User: The target is DNA polymerase subunit beta from Cytophagales: MQTTYQPKALSGDQLQALSQEVKQALTELYGERLDRVILYGSYARGDFHAESDVDYLVLLRDEQVKAGKEVRMMAPSIGALALQYDVEVSVFPTSLSNYLSGHIPLYESIQQEGICA

The starting antibody Fv, numbered sequentially along each chain, is: VH: QVQLQQSGPRLVRPSQTLSLTCAISGDSVTSTDAAWSWIRQSPSRGLEWLGRTEWNYVWNDDYAVSVKSRITVNPDTSRNQFTLQLNSVTPEDTALYYCAREKKERIRPPIGIDYWGQGTLVTVSS VL: QSALTQPASVSGSPGQSITISCTGTSSNIGSYDYVSWYQQHPDKAPKVLLYEVSKRASGVSSRFSGSKSGNTASLTISGLQAEDQADYHCSSINSRNALVFGGGTKLTVL

Folding the sequences together gives this model.
Amino acid sequence: MQTTYQPKALSGDQLQALSQEVKQALTELYGERLDRVILYGSYARGDFHAESDVDYLVLLRDEQVKAGKEVRMMAPSIGALALQYDVEVSVFPTSLSNYLSGHIPLYESIQQEGICA
Amino acid sequence: QVQLQQSGPRLVRPSQTLSLTCAISGDSVTSTDAAWSWIRQSPSRGLEWLGRTEWNYVWNDDYAVSVKSRITVNPDTSRNQFTLQLNSVTPEDTALYYCAREKKERIRPPIGIDYWGQGTLVTVSS
Amino acid sequence: QSALTQPASVSGSPGQSITISCTGTSSNIGSYDYVSWYQQHPDKAPKVLLYEVSKRASGVSSRFSGSKSGNTASLTISGLQAEDQADYHCSSINSRNALVFGGGTKLTVL
């Protein structure tokens, strides 16, 4: 059986739909722990290409967030959506205090260029 | 130069919905540098933040736990205003209500209130 | 009970310095530099004095200063004047992205 790989960037409508489904899936998973989901990276900036990941920062209301644990918890839902949309989806869980506490270039970029889902 | 103009005093009966409006001049309700909130003040509880709405390419809302089941803050982009709806009021909801602008920087949380409305005294009684 | 604790009242004489404390927890003041202070004269809306712990709002006298250590923020008013007689409120964000207030402090200028 042959699989044909044809990489294709998401359209604006597909990106909107994916972001809504990511937000919904994480809302069901986390409930009150979820603060917000923020699209960042090339899709937020508009300089994506056919093989670009769709990047989401996931703000949790926990005072401390163990990123490895939370990525594992998200993996089934995020993996299903990545397959559905034929795109790689990267998630970065963090706490509000980490997001605000340092001068980390990634967080500063997200604060300027991010798009809430 | 930002000004927040509230509706006047209101009398509301218990179990009904309290509705207030805040008109914005000198800024836009869709500004990414602002969040739009309601605060109330009473002798027994002092200042109490009730909730906010903010534009971050979607509308994000945050509500105080004490009122979360009863409150809605709605933007109205066509009139450049925002409203408070507080359902199922009781006499404990009697307070001086303020609308406010919370200062923020795009996707960061608001850092505090920089403009307050004039206040609207709302009495909840039969 | 307020999320942040302030003394109910403080007093001072003209020309003196006074300090008002605002104590929270690690889930608000302890973790965030998003402390604000507001002045409220009788029958008036509050007016922002300081934000982000120590930054003065536009037009606010340099007699007003702020600081934070651990879970406690402080407002200091130097060169006390009669018009400083008012209620003073502090606020902070918390880990739920909510704004929380202190109970307020009545300053009397004697």

Expert: All structures and binding effects discussed here are predicted rather than measured.

User: H:Ile107 in CDR-H3 rests against target Ile38, Gln111, Gly114 and Cys116. So if I introduce H:I107F, does binding go down?

Expert: No, predicted binding holds about steady, and the starting design stays. The binder shifts: the ring meets target Ile38, Tyr40 and Ile110, while CDR-H2 trades target Ile115 and Cys116 for Lys23, Ile38 and Leu39. Gains and losses may cancel.

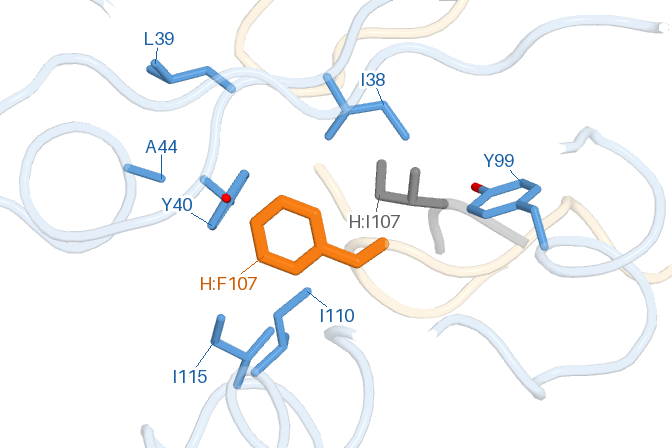
H:I107F near target Ile38, Tyr40 and Ile110, with the old side chain gray, the new one orange and target residues blue. Dashes in these pictures mark polar contacts in a single prediction; the text follows the consensus of the predictions, so the two can differ.

User: Classify the effect of H:I107L, replacing that same isoleucine, as increased, decreased or unchanged binding.

Expert: Increased, in the prediction, making this the best design so far. H:Leu107 touches target Gln111 and Gly114 and forms a backbone hydrogen bond to Tyr99, while H:Arg106 gains bonds to the target backbone. Moving the side-chain branch outward may help the loop settle.

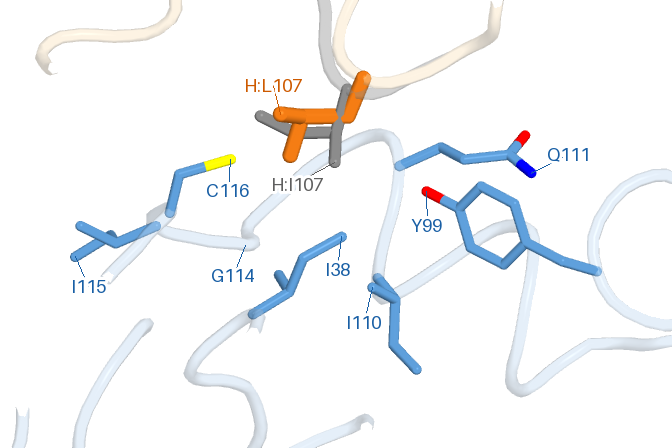
H:I107L beside target Tyr99, Gln111 and Gly114.

User: H:Val58 in CDR-H2 contacts target Cys116 and Ala117; L:Ser95 in CDR-L3 grazes target Arg61, Glu63 and Leu96. Should I expect H:V58L+L:S95W to leave binding intact, or change it?

Expert: Expect a large change for the worse. The mutant cannot be placed reliably on the target. Either larger side chain might crowd the interface.

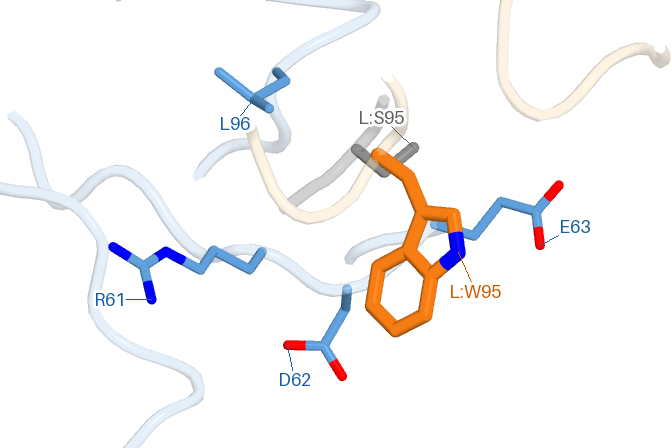
L:S95W near target Arg61, Glu63 and Leu96.

User: Neither H:Tyr57 in CDR-H2 nor H:Lys104 in CDR-H3 now touches the target consistently. Give a verdict on H:Y57F+H:K104R: tighter, looser or the same?

Expert: Tighter, as modelled, and both mutations carry forward. H:Phe57 meets target Ile115, and H:Asn56 bonds to the backbone of target Cys116, though some framework contacts disappear. H:Arg104 finds no steady partner. Dropping the hydroxyl may suit a nonpolar neighbor, but neither mutation is tested alone.

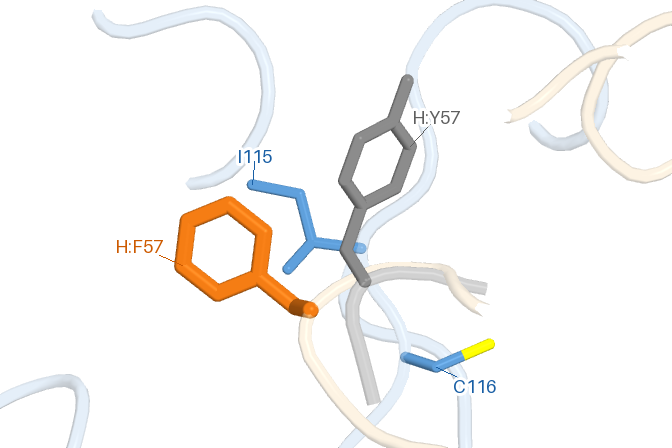
H:Y57F beside target Ile115 and Cys116.

User: H:Glu105 in CDR-H3 and L:Asn28 in CDR-L1 also lack lasting target contacts. If I introduce H:E105G+L:N28D, does binding go down?

Expert: Yes, predicted binding drops sharply, with no dependable binding arrangement. Direct contacts don't explain this; glycine might make CDR-H3 too flexible.

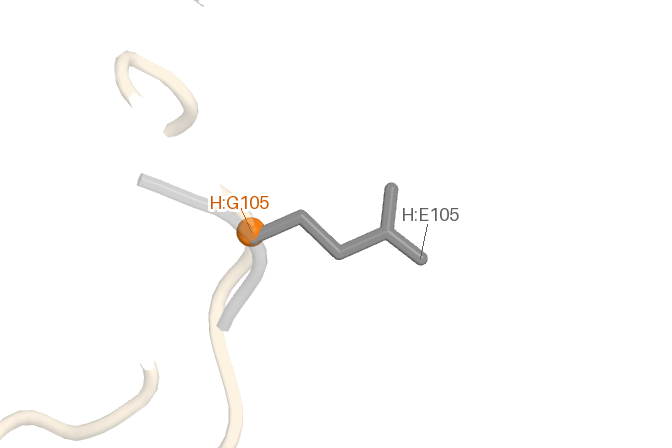
H:E105G laid onto the earlier design's pose, with no target residue close enough to draw.

User: H:Arg106 in CDR-H3 leans on target Gln112 and hydrogen-bonds to the backbones of Gln112 and Gly114. How would you classify binding with H:R106Y?

Expert: Greatly decreased, by prediction. Tyrosine keeps the Gly114 bond but loses Gln112, and H:Asn56, H:Phe57 and H:Leu107 lose contacts too. The rigid ring may unsettle both loops.

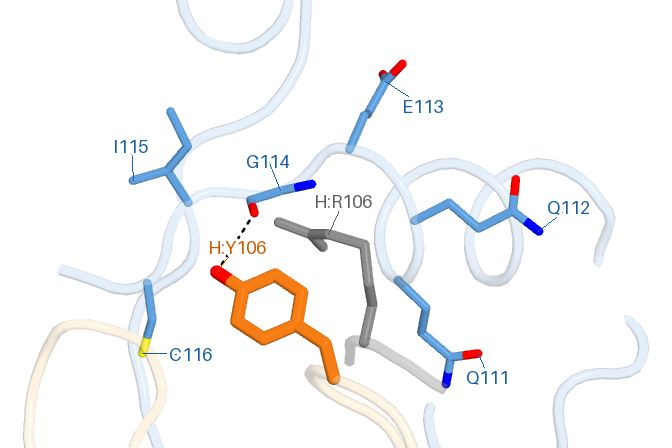
H:R106Y near target Gln112 and Gly114.

User: Further along CDR-H3, H:Arg108 lies against target Gln111, and H:Pro109 against target Leu100. Should H:R108Q+H:P109V leave binding intact, or change it?

Expert: Change it, much for the worse, in the model. No convincing complex emerges. Losing arginine's reach or proline's rigidity could be responsible.

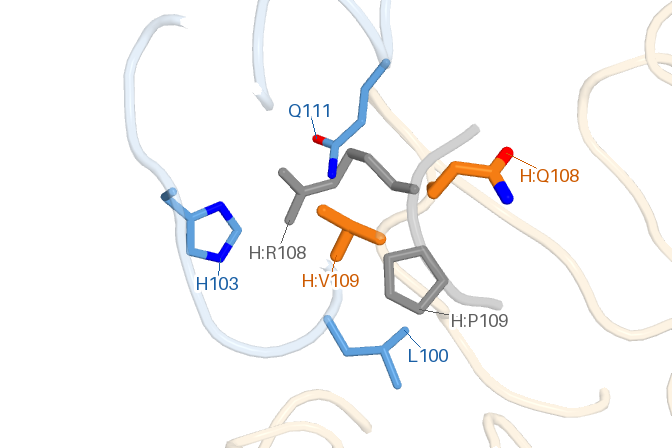
H:R108Q+H:P109V laid onto the earlier design's pose, near target Leu100 and Gln111.

User: H:Arg106 still holds target Gln112 and Gly114, while L:Asn94 in CDR-L3 brushes target Leu100. Your verdict on H:R106N+L:N94D?

Expert: Tighter predicted binding, so this becomes the best design so far. H:Asn106 only skims target Ile110 and Gln111, and L:Asp94 remains peripheral. The binder shifts, with CDR-H2 leaving target Cys116 and H:Asn56 now touching target Ile38 and pairing backbones with Leu39. Releasing arginine's hold may allow this seating, though the mutations' contributions cannot be separated.

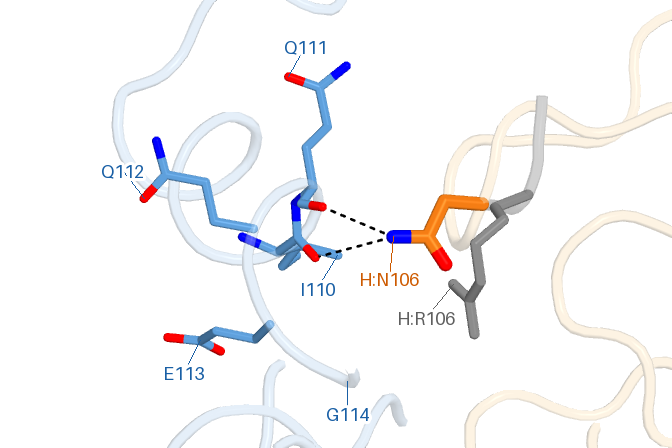
H:R106N near target Ile110, Gln111 and Gln112.

User: H:Leu107 now touches target Ile110 and keeps its backbone bond to Tyr99. So if I introduce H:L107F, does binding go down?

Expert: Yes, computed binding falls steeply. The binder moves again, the backbone of H:Phe107 bonds to target Arg36 instead, and H:Asn56 loses target Ile38 and Leu39 for Lys23 and Val37. Phenylalanine roughly matches isoleucine in the starting design, but apparently cannot support the arrangement leucine allows.

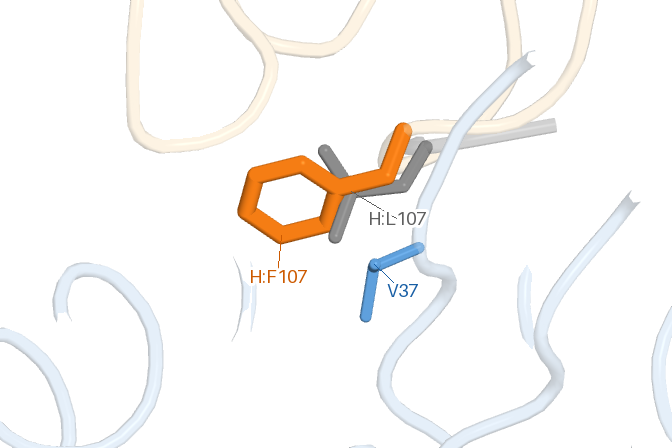
H:L107F near target Val37, with the old binder laid onto the new pose.

User: H:Asn60 in CDR-H2 lies against target Arg36 and hydrogen-bonds to Lys23 and the Val37 backbone. Classify binding with H:N60I: increased, decreased or unchanged?

Expert: Decreased, heavily, in the prediction, and the binder's placement becomes uncertain. Isoleucine's side chain cannot form hydrogen bonds, which probably matters at this polar site.

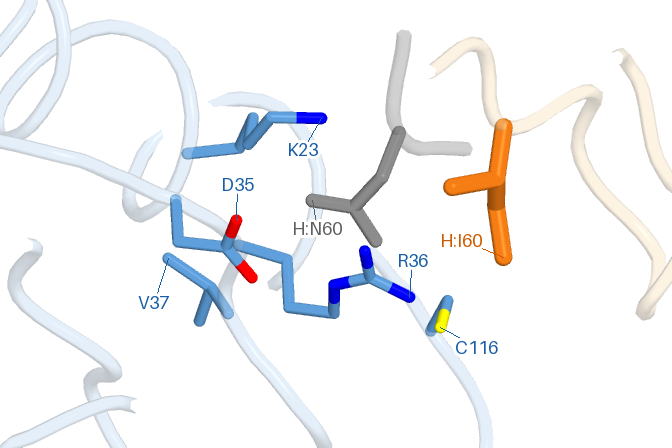
H:N60I near target Lys23, Arg36 and Val37.

User: H:Asn56 contacts target Ile38 and pairs backbones with Leu39, while H:Val58 sits against target Val37. Should I expect H:N56V+H:V58F to preserve binding, or change it?

Expert: Expect it to become far worse. The model settles on no trustworthy orientation. Branching near the backbone or the bulky ring might disturb CDR-H2's fit along the target strand.

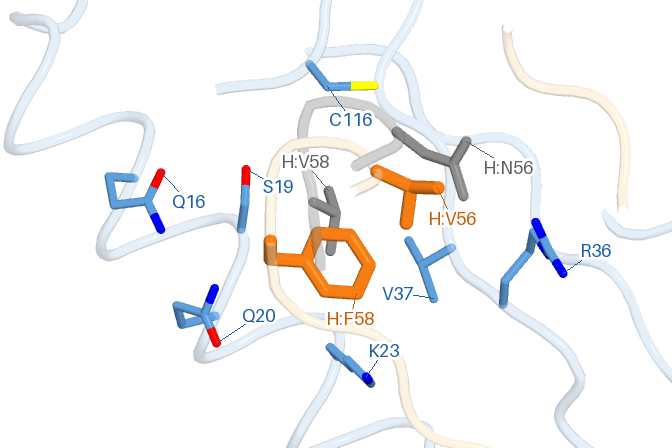
H:N56V+H:V58F near target Lys23, Arg36 and Val37.

User: H:Asn56 has those same contacts, and L:Tyr32 in CDR-L1 meets target Leu100. Give a verdict on H:N56Y+L:Y32F.

Expert: Looser, as predicted. H:Tyr56 retains the old contacts and adds packing and a hydrogen bond with target Arg36, while L:Phe32 still meets target Leu100. The contacts don't account for the decline.

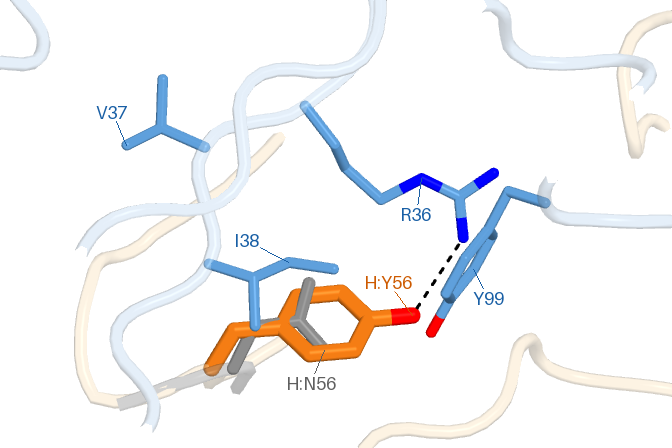
H:N56Y beside target Arg36 and Ile38.

User: H:Phe57 nestles against target Leu39 and Ala44, and H:Asn60 engages target Lys23, Arg36 and Val37. If I introduce H:F57V+H:N60D, does binding go down?

Expert: Yes, modelled binding drops a long way. H:Asp60 forms a salt bridge with target Lys23 but loses the Val37 bond, H:Val57 hardly reaches the target, and the shifted binder loses its backbone pairing with target Leu39. Valine may be too small, and aspartate lacks asparagine's hydrogen-bond donor; either could matter.

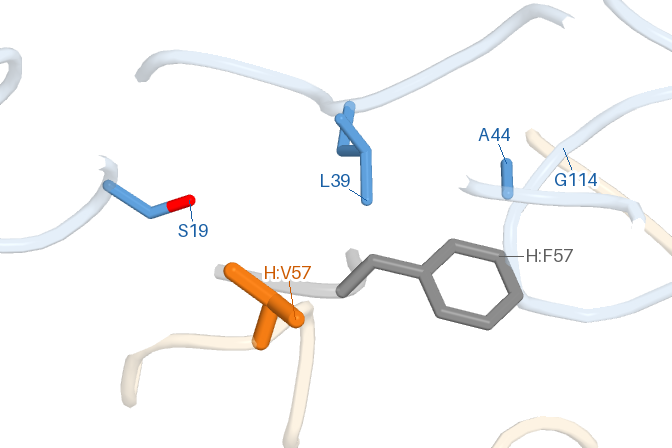
H:F57V near target Ser19, Leu39 and Ala44.

User: H:Arg108 now lies along target Tyr107 and hydrogen-bonds to Gln111. Classify the effect of H:R108I.

Expert: Strongly decreased predicted binding. Isoleucine loses both contacts and merely grazes target Tyr99, suggesting that this position needs length and a polar tip.

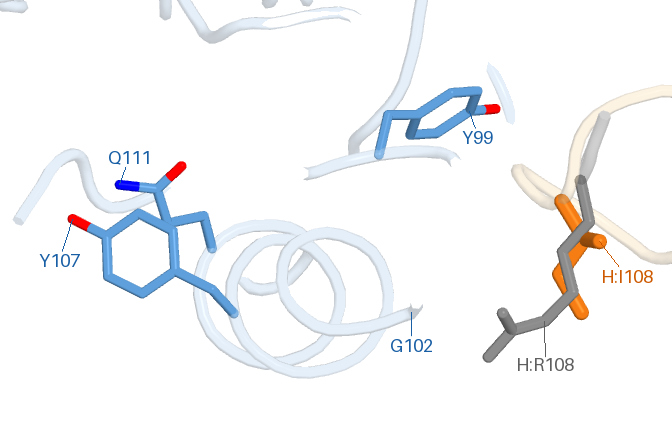
H:R108I near target Tyr99, Tyr107 and Gln111.

User: H:Glu54 in CDR-H2 forms a salt bridge with target Arg36, and H:Arg108 still holds target Tyr107 and Gln111. Should H:E54L+H:R108Y leave binding intact, or change it?

Expert: Change it, and the prediction is far worse. H:Tyr108 touches target Tyr107 without bonding to Gln111, and H:Leu54 scarcely reaches target Arg36. Framework H:Asp62 switches its salt bridge from target Arg61 to Arg36, and H:Asn60 loses target Lys23. Packing apparently cannot replace these polar contacts, though neither mutation can be blamed alone.

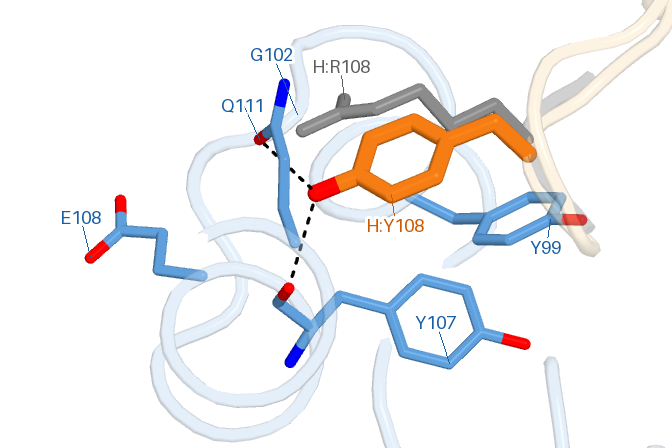
H:R108Y near target Tyr107 and Gln111.

User: Which design comes out best, and what does this target want from a binder?

Expert: The best carries H:Y57F+H:K104R+H:R106N+H:I107L+L:N94D and is predicted to bind far better than the start, with a confidently modelled interface: VH: QVQLQQSGPRLVRPSQTLSLTCAISGDSVTSTDAAWSWIRQSPSRGLEWLGRTEWNFVWNDDYAVSVKSRITVNPDTSRNQFTLQLNSVTPEDTALYYCAREKRENLRPPIGIDYWGQGTLVTVSS VL: QSALTQPASVSGSPGQSITISCTGTSSNIGSYDYVSWYQQHPDKAPKVLLYEVSKRASGVSSRFSGSKSGNTASLTISGLQAEDQADYHCSSIDSRNALVFGGGTKLTVL

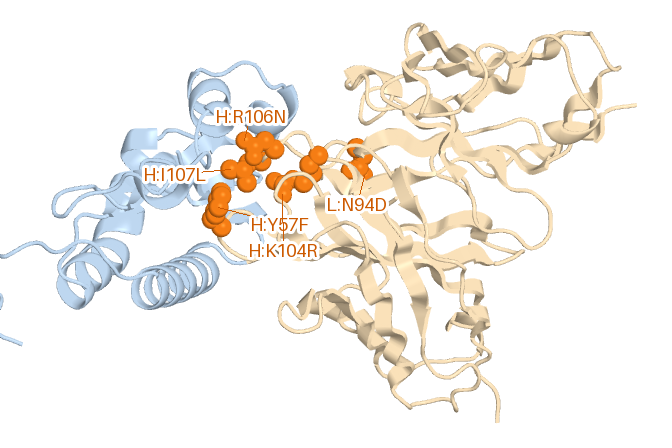
The final complex, with the target pale blue, the binder pale orange and side chains differing from the start as orange spheres.

The predictions favor CDR-H2 lying along the target strand from Arg36 to Leu39. That means an acid at H:54 facing target Arg36, asparagine at H:56 with its backbone paired, an aromatic ring at H:57, compact valine at H:58, and an amide at H:60 that both donates and accepts hydrogen bonds. Of these positions, only H:60 is tested alone. Framework H:Asp62 and H:Lys68 add salt bridges to target Arg61 and Glu32.

In CDR-H3, they favor leucine at H:107 by target Tyr99 and Ile110, long, polar arginine at H:108 reaching target Tyr107 and Gln111, and proline at H:109, which joins L:Tyr32 on target Leu100. Small, polar H:Asn106 is favored in combination with L:Asp94.

They argue against aromatic rings at H:106 or H:107, nonpolar replacements at H:60 or H:108, and assuming that extra contacts always help or that loop residues away from the target are free to change.